A tryptophan on one strand of the target, a DUF1579 domain-containing protein from Acidobacteriota, lay against several hydrophobic side chains of a 73-residue helical minibinder. All structures and binding changes described here were computed, and none was measured.

Target: MEWGRSQQTRRARRRKPPAPSLSRSNLISGLAIGISPGRAEKSGEQGHGTNSIRRVMDGCVVEENFSGGDSMPLRGMSLSTFDARAQKWKQTWVDNEGGYLDFVGEFRDGHMILAREAAKDRRQVLQRMVFKNISAKDLDWSWERSLDGGKTWQVVWPIHYKRKI

Starting binder: DTKRKVIAFLEALLSAVRDDPELARELRKLLERLRKVSPDDDEEIRKIAREVFYVVIYGPSPEAEEKLRKRLQ

Co-folded model of the target and the binder:
Amino acid sequence: MEWGRSQQTRRARRRKPPAPSLSRSNLISGLAIGISPGRAEKSGEQGHGTNSIRRVMDGCVVEENFSGGDSMPLRGMSLSTFDARAQKWKQTWVDNEGGYLDFVGEFRDGHMILAREAAKDRRQVLQRMVFKNISAKDLDWSWERSLDGGKTWQVVWPIHYKRKI
Amino acid sequence: DTKRKVIAFLEALLSAVRDDPELARELRKLLERLRKVSPDDDEEIRKIAREVFYVVIYGPSPEAEEKLRKRLQ
Repeated sequence: MEWGRSQQTRRARRRKPPAPSLSRSNLISGLAIGISPGRAEKSGEQGHGTNSIRRVMDGCVVEENFSGGDSMPLRGMSLSTFDARAQKWKQTWVDNEGGYLDFVGEFRDGHMILAREAAKDRRQVLQRMVFKNISAKDLDWSWERSLDGGKTWQVVWPIHYKRKI
Repeated sequence: DTKRKVIAFLEALLSAVRDDPELARELRKLLERLRKVSPDDDEEIRKIAREVFYVVIYGPSPEAEEKLRKRLQ
């Protein structure tokens, strides 16, 4: 019929938690939507975008759909998954400006960090996104650059995400 | 008022970017361009906003880097 010889055990395992990235999934799948570009403290109504995050493909892939809203008319999406053999998170990002970025990273000390080289001819220039201060209501995200091969990092674009309720 | 919102975003980025003078220079050029654009020129405002995002995500323009590389050959 099917591989019935371990069907009960296999069914139990298949109903077990999704991919081994559960804690990282909690971080990403719990993202609230409500983007404040940087801090947009000027006269209100500034830079409100959205980011829809959900699990797909049996909970093993995290799908993101980003919209920067009126102040930043960027739309993009990403797919993130955990590579159990490498013990690394991997993400690809595409957007409506022709962006195509690949990241590798890990969850460490309450932070999710996904990084890439900016370009081959600028090997000391690295880019990363960092998710931190993650709670049920919000989290902080930052896009960061390193000009010294990862020794120091500068925040370029900070976002405070708030969960829509 | 899209122009005002994009200016506010650019200003927030510039205040966040302190140790990357090359990136700050690119963003400052975009801000100067944006300030000269009529608030009614939505097409140009949105074009500049897209260029800002490109610089934020990829760093200084790949086209500018490529042009510099070709001039140094």

That tryptophan, Trp157, met Phe9 and Leu13 from the binder's first helix and Phe53, Val56 and Ile57 from its third.

The first variant, V6L/A64L/L72A, ranked lower than the start. Val6 had rested on target Ser71, while the two fourth-helix positions had no steady target partner. The variant could not be placed reliably, so crowding at the interface and disturbed internal packing both remained possible.

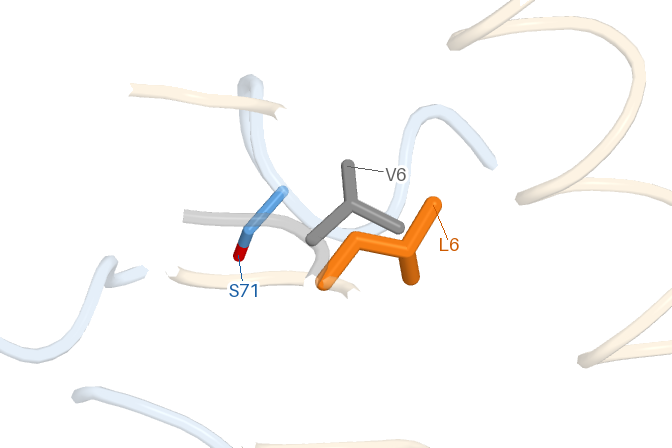
V6L beside target Ser71, with the old side chain gray, the new one orange and the target blue. Here and below, any dashes link polar atoms that lie close in one sampled model; the discussion ignores those that don't recur across predictions.

P60D was predicted to bind worse than the start. This loop proline had only grazed target Arg145, and with no dependable pose for the aspartate, the contacts offered no explanation.

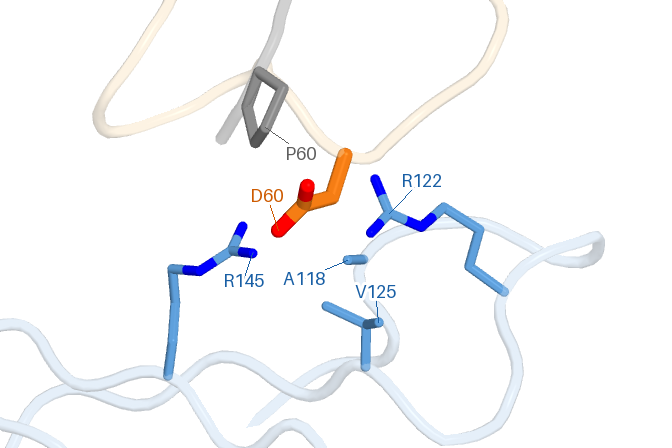
P60D laid onto the earlier pose, near target Ala118, Arg122, Val125 and Arg145.

L13F/L23F/P60D came out far ahead in the prediction and became the working design. Phe13 reached target Val156 as well as Trp157, and position 23, in the second helix, left Val156 to lie against target Arg145. Asp60 formed salt bridges with target Arg123 and Arg145 and touched Val125. The binder also shifted, pairing its Arg4 with target Glu45.

Aromatic rings offer broad surfaces to both hydrophobic groups and arginine, and a carboxylate complements arginine's charge. Since P60D alone had ranked lower, the phenylalanines may have seated the binder where the aspartate became useful, though neither was tested separately.

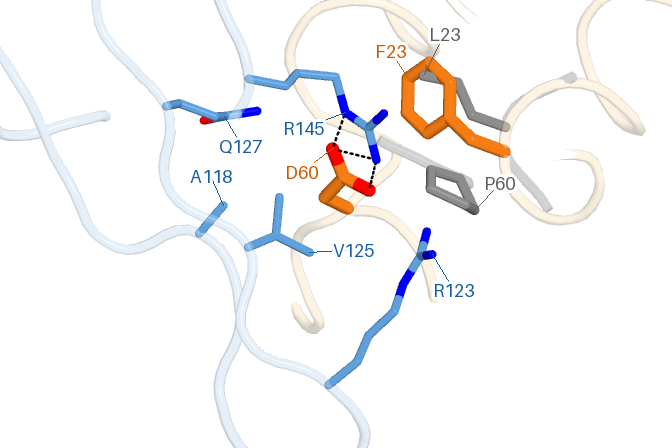
P60D and L23F, with the old binder laid onto the new pose, near target Arg123, Val125 and Arg145.

With E26L the modelled interface improved, and this mutation was carried forward too. Neither residue at this second-helix position contacted the target steadily. Elsewhere, binder Ile57 gained target Leu74, and binder Ala16 lost a backbone hydrogen bond to target Gln154. The benefit was probably indirect, perhaps through better packing within the binder.

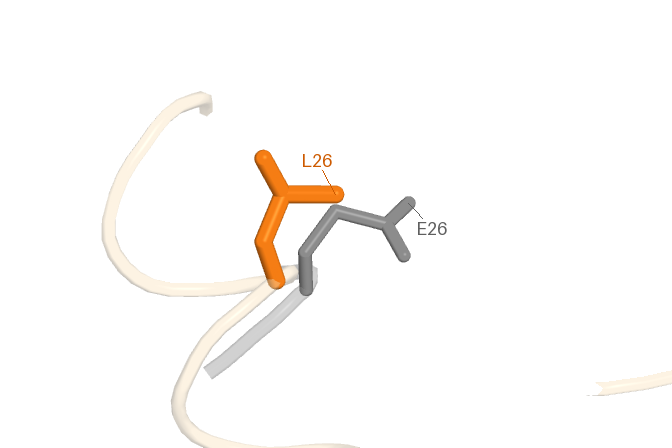
E26L, with no target residue near enough to draw.

F13L/V56I/D60Y ranked far below the new working design and gave no trustworthy pose. It removed the ring covering target Val156 and Trp157 and the charge facing Arg123 and Arg145. It also enlarged binder Val56, which had shared a backbone hydrogen bond with target Trp143. Any of the three could have been responsible.

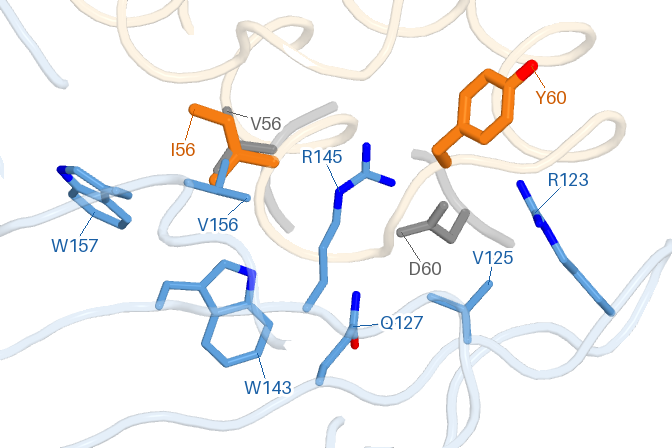
V56I and D60Y near target Arg123, Trp143, Arg145 and Trp157.

E11L/Y58T/D60E was predicted to be very damaging. Binder Glu11 had no regular partner, but Tyr58, in the third helix, had lain across target Gly99 and Leu101 and hydrogen-bonded to Asp95. Threonine lacks that reach, and glutamate would hold the charge at 60 farther out, although no reliable structure emerged to check either idea.

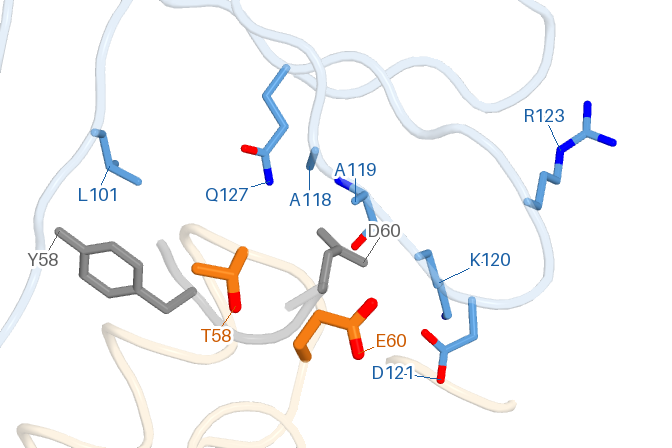
D60E and Y58T near target Leu101, Ala118, Arg123 and Gln127.

S61T came out far behind in the prediction. Both loop residues merely brushed target Ala118. Binder Thr2 and Val6 lost target Ser71 and Phe13 lost target Val156, while other contacts formed. The branched threonine may have strained the loop after Asp60, but the local contacts did not explain so large a drop.

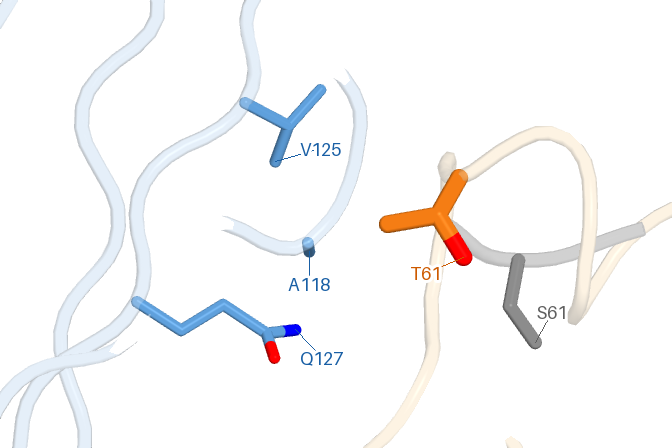
S61T near target Ala118, Val125 and Gln127.

Under R4E/A16I/Y58H the modelled interface deteriorated sharply. Reversing the charge at 4 broke the salt bridge to target Glu45, and His58 kept target Gly99 and Leu101 but lost Asp95. Ile16 added packing against target Gln154, yet the binder shifted and its Val17 left target Val156. The lost polar pairings were plausible causes, inseparable here from the added bulk.

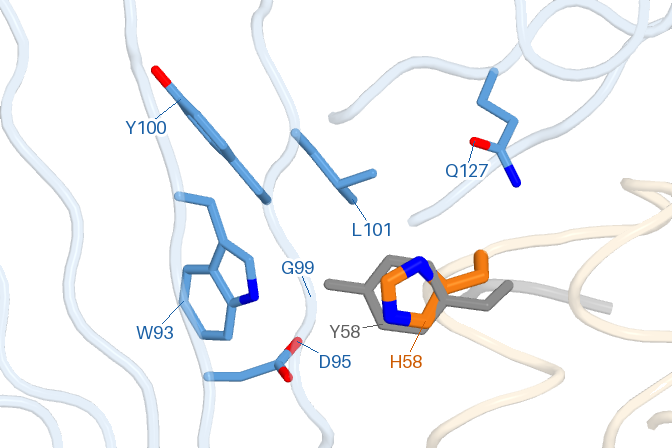
Y58H near target Trp93, Asp95, Gly99 and Leu101.

T2Q/V17Y/A49Y was predicted to bind far worse. The original residues had touched target Ser71, Val156 and Pro73, respectively. No convincing pose was found, possibly because the larger side chains could not fit where the first and third helices approached the target.

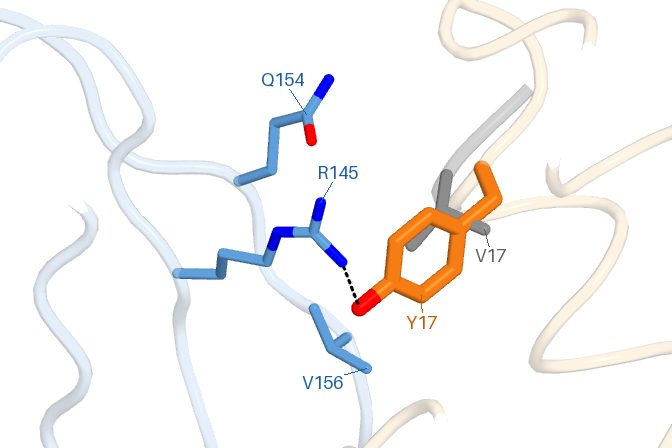
V17Y near target Arg145, Gln154 and Val156.

A49V ranked much lower. Alanine had sat against target Pro73, whereas valine met Met72, and binder Thr2, Lys5 and Val6 all lost target Ser71. Two extra methyl groups apparently sufficed to change how this target loop lay against the first helix.

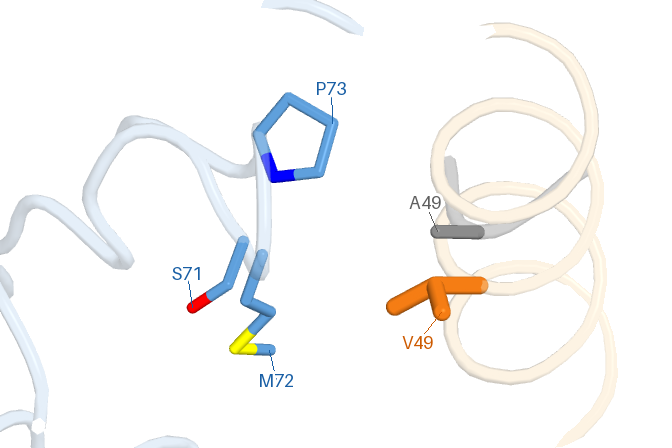
A49V beside target Ser71, Met72 and Pro73.

The prediction put F53A far behind. Phenylalanine had spanned target Met72 and Trp157, while alanine reached only Met72. This single mutation suggested that the ring filled an important hydrophobic space between the target's loop and strand.

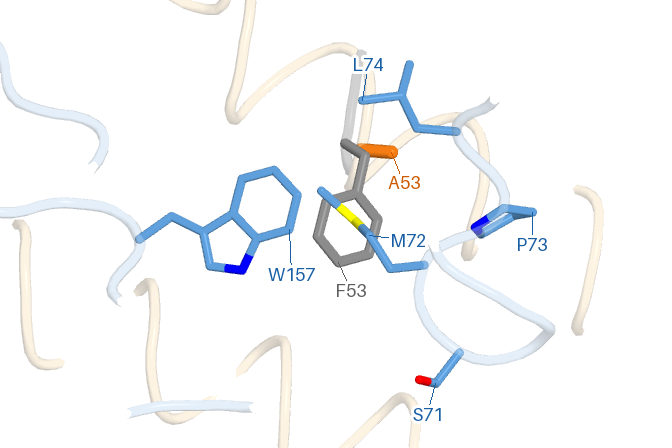
F53A near target Met72, Leu74 and Trp157.

A8Y/S15P/R50Y was predicted to be severely damaging. Binder Ala8 and Ser15 had made little or no contact, but Arg50 had leaned on target Pro73, hydrogen-bonded to the Asn96 backbone and paired with Glu97. Tyrosine cannot form that salt bridge, and proline could have distorted the first helix. The variant's placement was too uncertain to distinguish these causes.

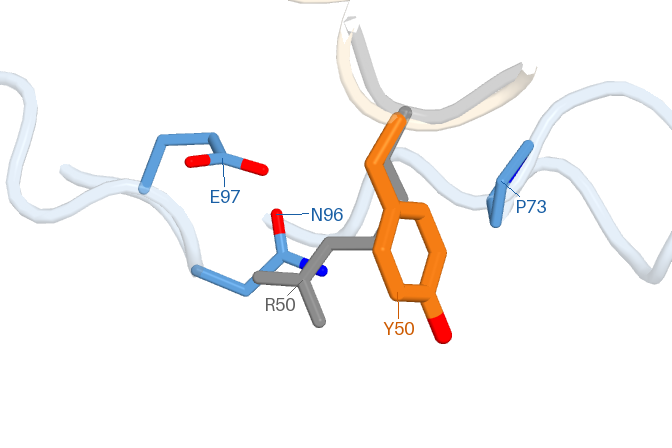
R50Y laid onto the earlier pose, near target Pro73, Asn96 and Glu97.

K5M ranked far lower. Methionine touched target Ser71 just as the first-helix lysine had, leaving no local explanation. Farther away, some contacts were gained, but binder Arg50 lost its hydrogen bond to target Asn96 and Tyr58 its packing against target Asp95.

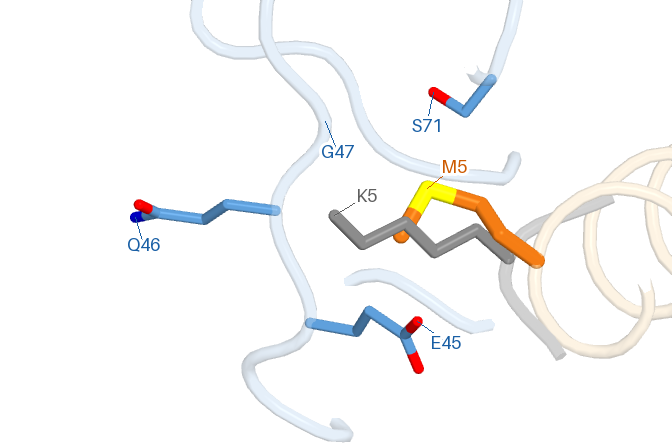
K5M near target Glu45, Gln46, Gly47 and Ser71.

With A49W the modelled interface deteriorated greatly. The binder could no longer be positioned with confidence. As with valine, the likely reason was that alanine's close approach to target Pro73 left little spare room.

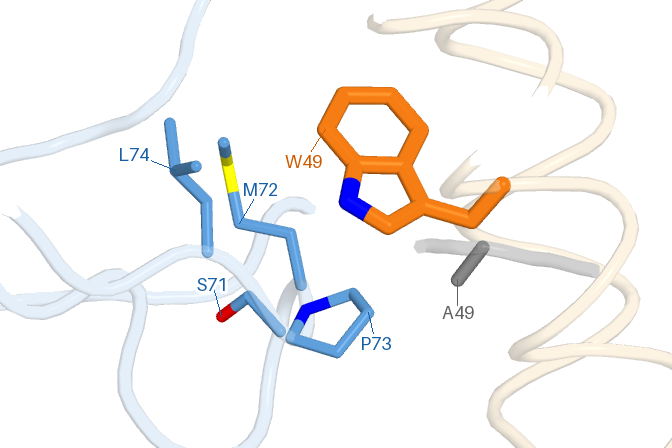
A49W beside target Ser71, Met72, Pro73 and Leu74.

A16V/E22Q/R46V was predicted to bind much worse. Binder Glu22 had paired with target Arg122 and Arg123, and binder Arg46 with target Asp70. Neutralizing both probably cost electrostatic attraction, and valine at 16 may have crowded target Val156, but the pose remained unresolved.

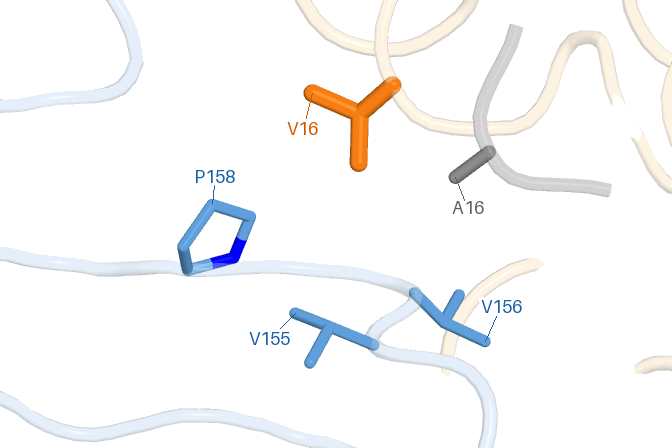
A16V near target Val155, Val156 and Pro158.

A8R/F13L/F23L fell far behind in the prediction. Arg8 gained a salt bridge to target Glu45, but Leu13 kept only target Trp157, losing Val156. Leu23 still met target Arg145, now without a flat ring. The result supported a role for the phenylalanines, although the new arginine could also have contributed to the drop.

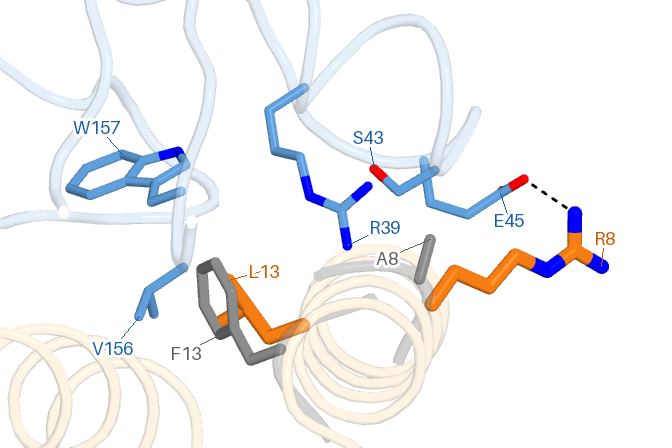
F13L and A8R near target Ser43, Glu45, Val156 and Trp157.

The best design overall was therefore L13F/L23F/E26L/P60D, predicted to bind far better than the start, with a confidently modelled interface.

Final binder: DTKRKVIAFLEAFLSAVRDDPEFARLLRKLLERLRKVSPDDDEEIRKIAREVFYVVIYGDSPEAEEKLRKRLQ

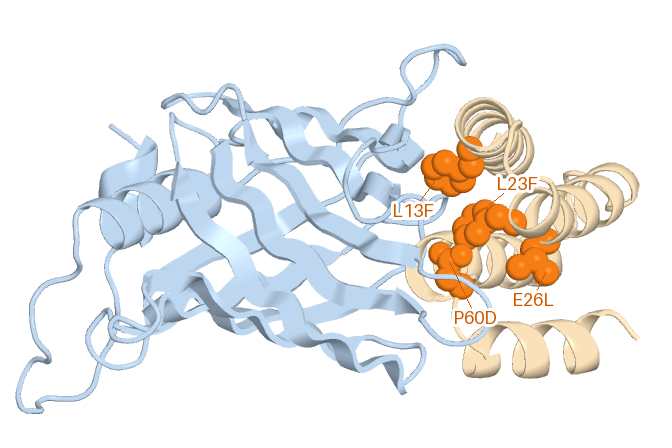
The final complex, with the target pale blue, the binder pale orange and the mutated side chains as orange spheres.

The predictions favored a binder that covered target Met72, Val156 and Trp157 with aromatic side chains at 9, 13 and 53, the evidence being clearest for Phe53. Binder Val56 and Ile57 added backbone hydrogen bonds to target Trp143 and Gln127, and Tyr58 supplied a long, polar-tipped ring toward target Asp95. Leucine was preferred to glutamate at 26, outside the interface.

Around this center, the favored charges were complementary. Acids at 20, 22 and 60 faced the target's Arg122, Arg123 and Arg145, with Asp60 part of a gain only alongside Phe13 and Phe23. Arginines at 4, 46 and 50 faced target Glu45, Asp70 and Glu97. The predictions argued against enlarging Ala49, shrinking the aromatic residues or removing paired charges, and even against the modest mutations K5M and S61T.